Scientist: The target is a Mycobacteriaceae protein containing a mycothiol-dependent maleylpyruvate isomerase metal-binding domain. The site is a mostly helical, hydrophobic surface bordered by arginines and loops.

Target sequence: MWASVRDVVAPVNTTLTKILGRHVVQAGFARVLADVPGGPGLLRLANTPAQGAFIAFVAAMLAADPDAPTRCAGWTVHELTAHLAAGSAEIADLVALELSGAASRPTRDFEEREAPYRALSPKRLRRRFFEEALKATVAVERLRQAPGRSVAFTGAVLDARALTLHVESELILHRWDIVGGDEISIRALSDARIGVHAATTVAAMKPNVFPPRGGEYESVILRSAGASDITVTGGPVTTIELASADHLHPVVECHPAARTLLIWGRCPGPDLPVGDPKTVDAVITMLRPNPHRVTHHEHQEC

Starting minibinder, 68 residues: MREALRNFFDALIRFYDVRRELKKQIERGASPEKIERLRREYERAKEELRIAGRAALREYRREQRRRR

Predicted complex (target, then binder):
């Protein structure tokens, strides 16, 4: 009784790793990759940061009640999982089009592509999510083996490396949406690669993600320890970029995980930027998500 | 190998379904008999998951050897 009770209340990733060992969990992904042409090169993906993010997300998602709310307001764990399954299927389809030489197409509307997955029972959705995630992994690896190829996804042009990092970032962000700021999520969100990707990818997707905002034009440097500065500039559309040559902009500081969350339109709770109150208010306002756009970029009141 | 992977995913889903139910019933103060039944079910699901994971690992290692 007591050992089983402690296992039930232990952190999600600790429980899975304790039962199976890290190598056994990783082997599940390596098996799919062994069946793809170019298999030896693909087996290296079994030990990638993206696989680690996938394992961490799966553990959190499976431990949660499908009907539980998430930090994406209005979404349950089930709906968030449907979003990721649909996104994986969309990536696989767009890559297949590119590799076949067929004409490209726009990314499908979020609601249209997600509804079939939301309609599945929780058990069927979870199984389907695994299948779609594995198909997307295989597709992205095939894209990597065709040099110079890229796809347009959600308003950004991404090669295989950028797609892999985007999938990793989505898994990290949406794990936080389920479990919040536990040690695993904070460490993953603090990774400089993930922060840089948020700044560069979100900036490239901004017609589809951030609200179009008119008004006062400001530039603010958002600084985090151990990471490159990020400049946030207001205007008709908020722009985000890695540090500019002009270092005269007002600076606010925040925890690197909080900075990543803010760039993705999340409220990091008590870890808001620190600095002049007017400057802090400006950067939070400039980073608010567009309520009319993206289903995985819910609006939060800060 | 697809079959081993499916079996692993199914075992993983079942393990977490049982774990979630056991946690709920502990929190609700369910009878000692119900908690003990769920605890045994949890231990069975955990062992089945270990078996499925080792089987998936064996298939992975077998595939690596064939590709050499």

How does it sit?

Colleague: All structures and binding outcomes here are computed, not measured. The binder has two helices. The first lays hydrophobic side chains against target Leu20, Leu62 and Phe130 and forms salt bridges with target Arg126 and Arg127. The second runs from target Ser4 to Ala34.

Scientist: What happens with the binder changes F8Q, Y42W, E59R and R67K?

Colleague: That variant is predicted to bind worse, so the start remains the running best. Gln8 gives up packing against target Leu20, Trp42 loses target Ser4, and Lys67 lacks arginine's hydrogen bond to the target's Ala34 backbone. Arg59 finds no lasting partner. Any of these could contribute.

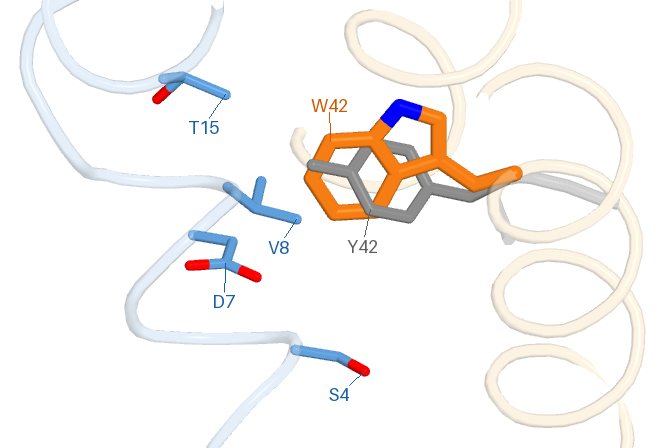
Y42W near target Ser4, Asp7 and Val8, with the old side chain gray, the new one orange and target residues blue. Each close-up shows one of several predicted models, with close polar atoms joined by dashes; only those that persist from model to model count as bonds in the text.

Scientist: And R20F with Y60L?

Colleague: Predicted affinity decreases sharply. The binder cannot be placed reliably, so its new contacts are unknown. In the running best, Arg20 hydrogen-bonds to the target's Leu62 backbone, and Tyr60 covers target Ala27, Ala30 and Leu43. A phenylalanine side chain cannot donate that bond, which is one plausible cause.

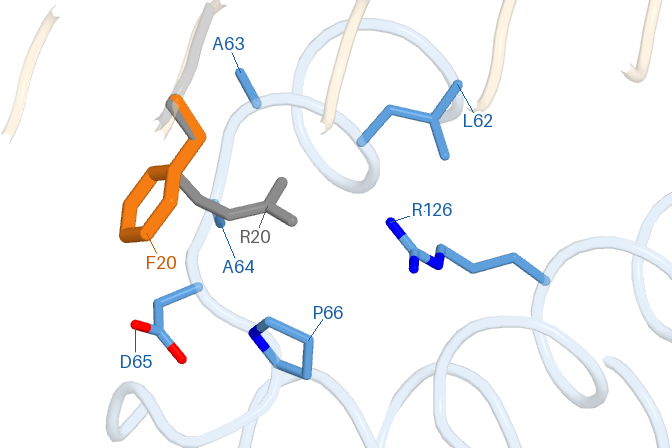
R20F overlaid on the earlier pose, near target Leu62, Asp65 and Arg126.

Scientist: What about R2S and F8A?

Colleague: This variant is predicted to bind better and becomes the running best. Binder position 2 hardly engages the target either way. Where Phe8 leaned on target Leu20, the small Ala8 meets Val24. The binder shifts, bringing its Leu5 onto target Val24 and its Met1 onto target Phe130 and Glu131, though some other contacts go. Removing the ring may let the first helix settle closer.

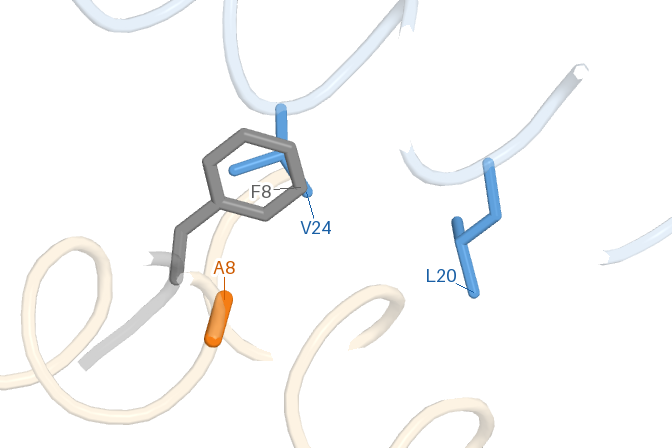
F8A beside target Leu20 and Val24.

Scientist: On that background, L5E and L49F?

Colleague: The modelled interface deteriorates greatly. Leu5 rests against target Val24, Gly28 and Phe130, whereas Glu5 holds no contact in the shifted pose. Binder position 49 only grazes the target before and after. A carboxylate probably suits that nonpolar patch poorly, because burying it means stripping away water.

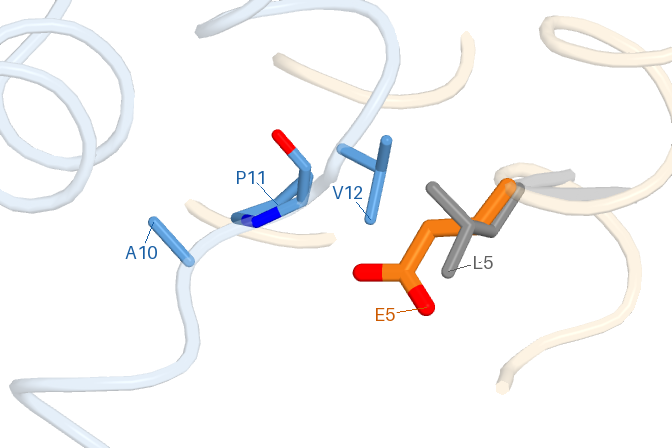
L5E near target Ala10, Pro11 and Val12, with the old binder overlaid on the new pose.

Scientist: How do R6K, L12N, E36R and R39F fare?

Colleague: They are strongly disfavored by the calculation. Lys6 loses the salt bridge to target Glu131, and polar Asn12 only brushes target Gly21 and Leu62, where leucine packed. Arg36 and Phe39 reach target Met1 and Val5, but these peripheral gains apparently cannot compensate.

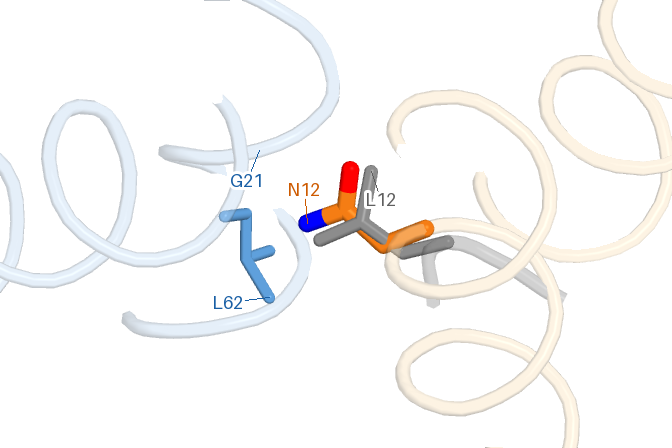
L12N with target Gly21 and Leu62.

Scientist: What do D17E and L22F do?

Colleague: They are predicted to be tolerated, with about the same result, and are not kept. Glu17 preserves the salt bridge to target Arg126, suggesting that charge matters more than length there. Phe22 adds packing against target Ser4 and Val8, while binder Lys24 loses its salt bridge to target Asp65.

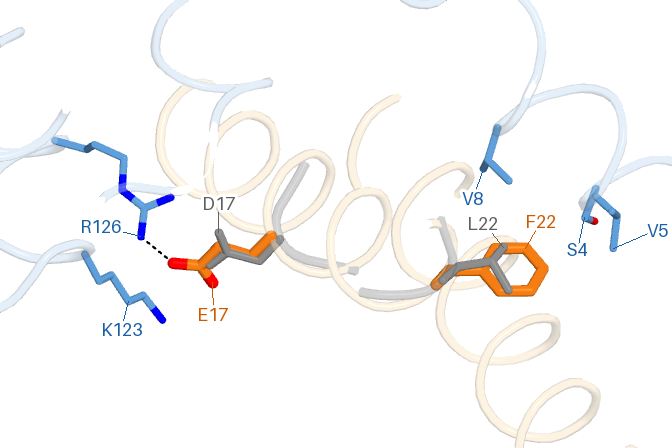
L22F and D17E with target Ser4, Val8 and Arg126.

Scientist: And R19F, R40F, E43F and G53L?

Colleague: That variant is predicted to bind far worse. The first three positions have no stable target contact before or after. Gly53 lies close to target Leu20 and Val24, so leucine's bulk may force the accompanying shift, in which binder Leu5 leaves target Val24 and Phe130.

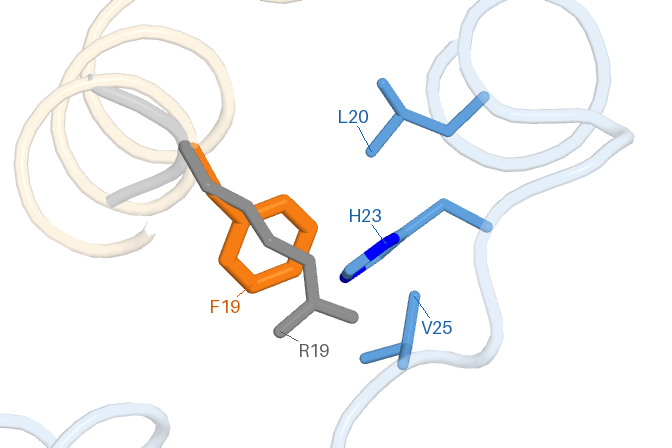
R19F near target Leu20, His23 and Val25, with the old binder overlaid on the new pose.

Scientist: What of R6H, Y16M, R20G and R39Y?

Colleague: The set is predicted to be very damaging, and no dependable pose emerges. It removes Arg6's salt bridge to target Glu131, Tyr16's ring against target Leu62 and Ala63, and Arg20's hydrogen bonds to the target backbone at Leu62 and Ala64. Glycine may also destabilize the helix.

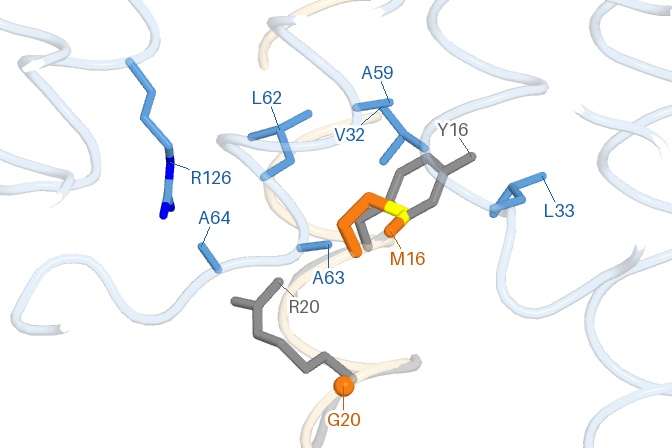
R20G and Y16M near target Leu62, Ala63 and Ala64.

Scientist: Suppose Y16M comes with just R39L?

Colleague: Predicted affinity again decreases greatly. Met16 keeps target Leu62 and Ala63 and adds Leu16, while Leu39 gains the target's N-terminus. But the binder moves, and its Arg20 loses the bond to target Ala64. The rigid aromatic ring may help hold the pose, though Leu39 could equally be pulling it away.

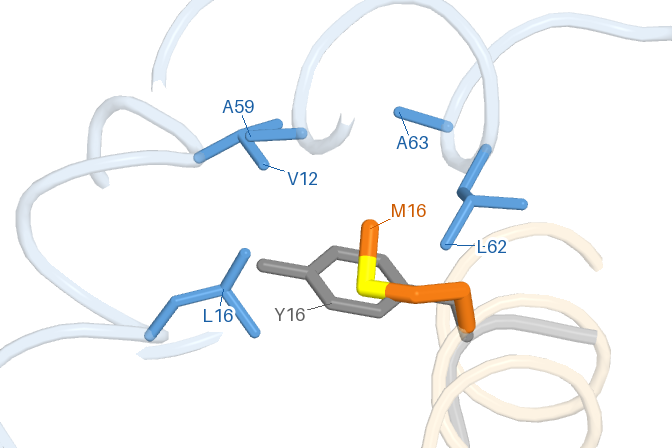
Y16M among target Leu16, Leu62 and Ala63.

Scientist: How about F9H, R19Q, R39G and E43W?

Colleague: The calculation strongly disfavors them and gives no trustworthy placement. Of the replaced residues, only Phe9 has steady contacts, with target Val58, Arg127 and Phe130. Histidine may be too polar there, or Gly39 may weaken the binder's second helix.

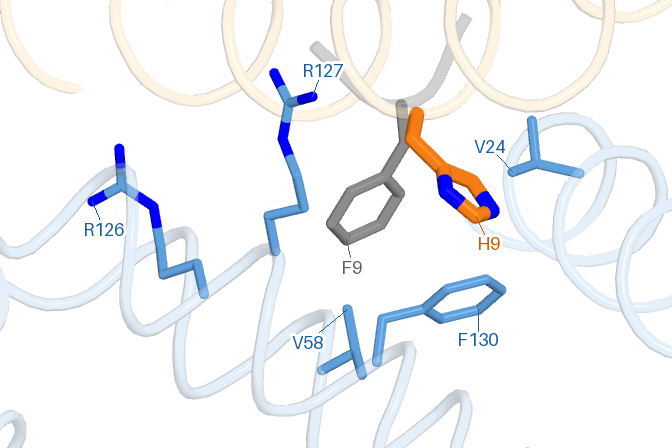
F9H near target Val58, Arg127 and Phe130.

Scientist: And I13L, R40K, L49F and Y60E?

Colleague: Together they are predicted to bind much worse. Leu13 retains target Arg126 and Arg127 and adds Leu62, Phe49 gains packing around target Leu20, and Lys40 stays free. Glu60, however, trades tyrosine's contacts with target Ala27, Ala30 and Leu42 for Arg31. A charge facing that nonpolar patch is a plausible cost.

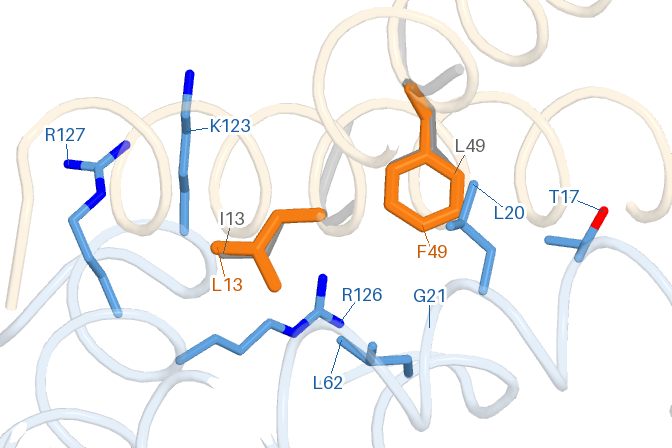
I13L and L49F with target Leu20, Leu62, Arg126 and Arg127.

Scientist: What about D10E, R19I, R40A and Y60E?

Colleague: These are predicted to be highly damaging, leaving the pose uncertain. Arg19 and Arg40 have no stable target partners to lose. Glu60 is again suspect, but lengthening Asp10 could also disturb its salt bridge to target Arg127.

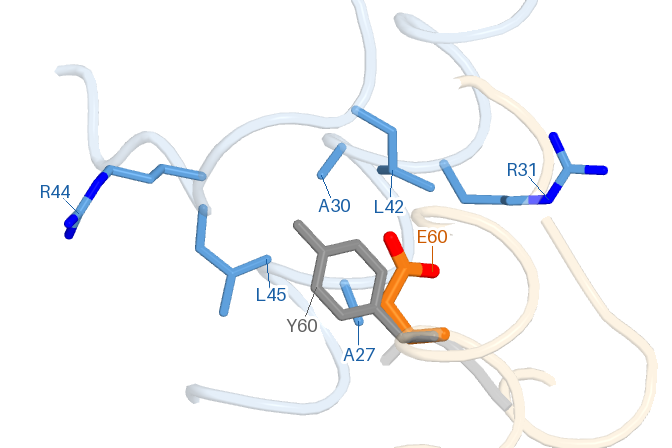
Y60E overlaid on the earlier pose, near target Ala27, Ala30 and Leu42.

Scientist: And A8H with L12G?

Colleague: Predicted affinity decreases steeply, with no reliable pose to inspect. His8 puts bulk back where alanine fits against target Val24, and Gly12 removes the side chain resting on target Gly21 and Leu62. Crowding, lost packing and a looser helix are all possible.

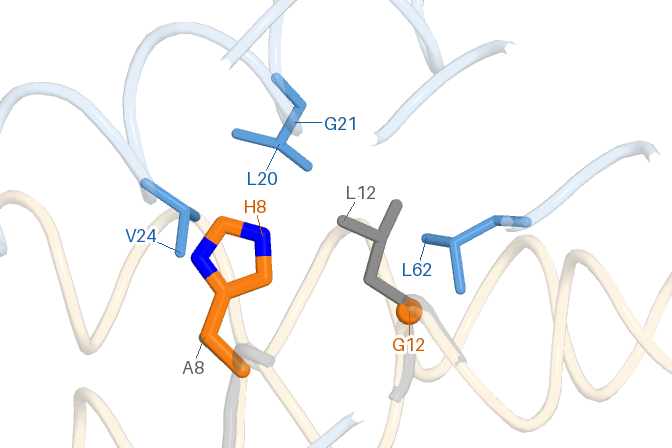
A8H and L12G overlaid on the earlier pose, near target Gly21, Val24 and Leu62.

Scientist: What comes of F9V, Y60A, R61E and Q64M?

Colleague: The modelled interface improves, and all four join the running best. Where Gln64 touched only target Leu42, the flexible, nonpolar Met64 also reaches Ala30, Leu33 and Ala34. Ala60 keeps target Ala27 and Ala30, and Glu61 picks up target Leu42. Val9 retains only target Phe130. The pose shifts, perhaps because smaller side chains let methionine settle into this hydrophobic patch, but no change can be credited alone.

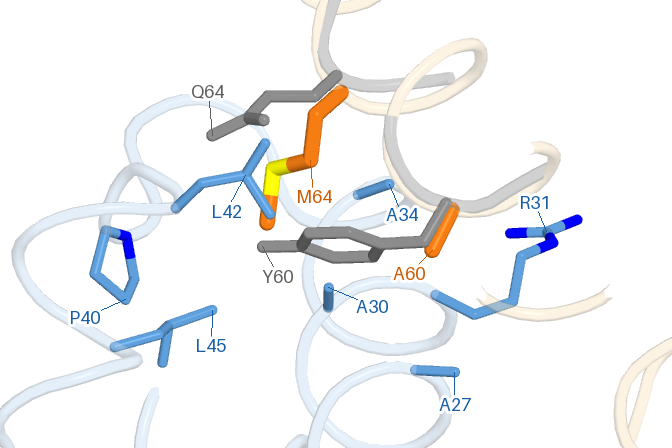
Q64M and Y60A near target Ala27, Ala30, Ala34 and Leu42, with the old binder overlaid on the new pose.

Scientist: From there, V9M and R19T?

Colleague: The pair is predicted to bind far worse. Met9 touches target Leu33 as well as Phe130, but in a different pose, and Thr19 loses arginine's faint contacts with target Asn13, Thr17 and Ala63. These contacts do not explain so large a drop.

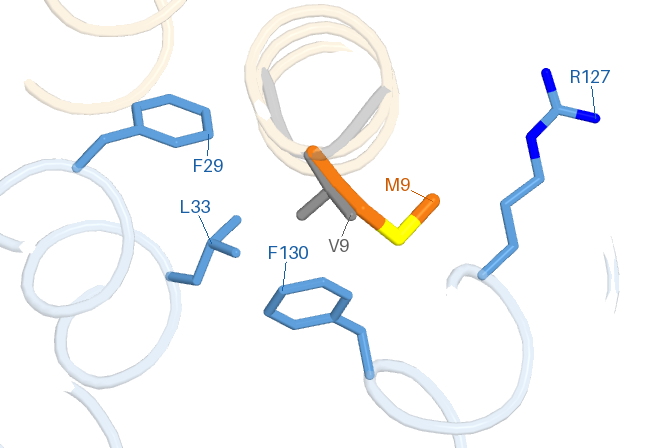
V9M near target Leu33 and Phe130, with the old binder overlaid on the new pose.

Scientist: Which design is best overall?

Colleague: The one carrying R2S, F8A, F9V, Y60A, R61E and Q64M. It is predicted to bind far better than the start, with a confidently modelled interface.

Its sequence: MSEALRNAVDALIRFYDVRRELKKQIERGASPEKIERLRREYERAKEELRIAGRAALREAEREMRRRR

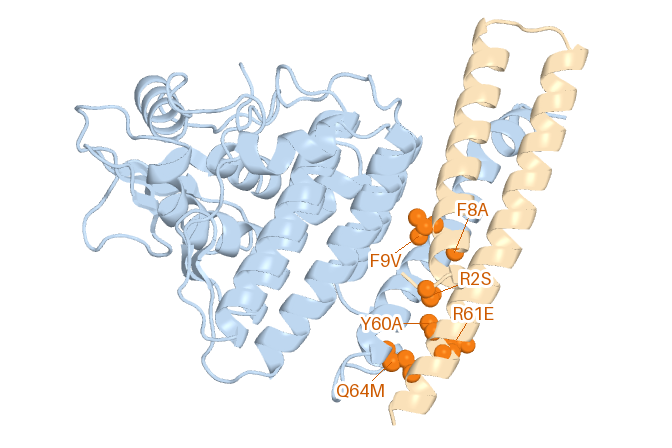
The final complex, with the target pale blue, the binder pale orange and side chains differing from the start as orange spheres.

Scientist: So what does this target want from a binder?

Colleague: The predictions favor a nonpolar face on the first helix: Leu5, a small Ala8, Val9, Leu12, Ile13 and aromatic Tyr16, spread around target Val24, Leu62 and Phe130. Alongside it, acidic binder residues 10 and 17 pair with target Arg127 and Arg126. On the second helix, they favor a small Ala60 with hydrophobic Met64 near target Ala30 and Leu42. Binder Arg20 and Arg67 anchor the edges through hydrogen bonds to the target backbone.

Because the changes come in groups, individual preferences remain inferences. Still, the predictions disfavor variants with polar residues at binder positions 5, 8, 9 or 12, glutamate at 60, bulk at 53, or no arginine at 20. Extra contacts near the target's N-terminus bring no predicted gain in these variants.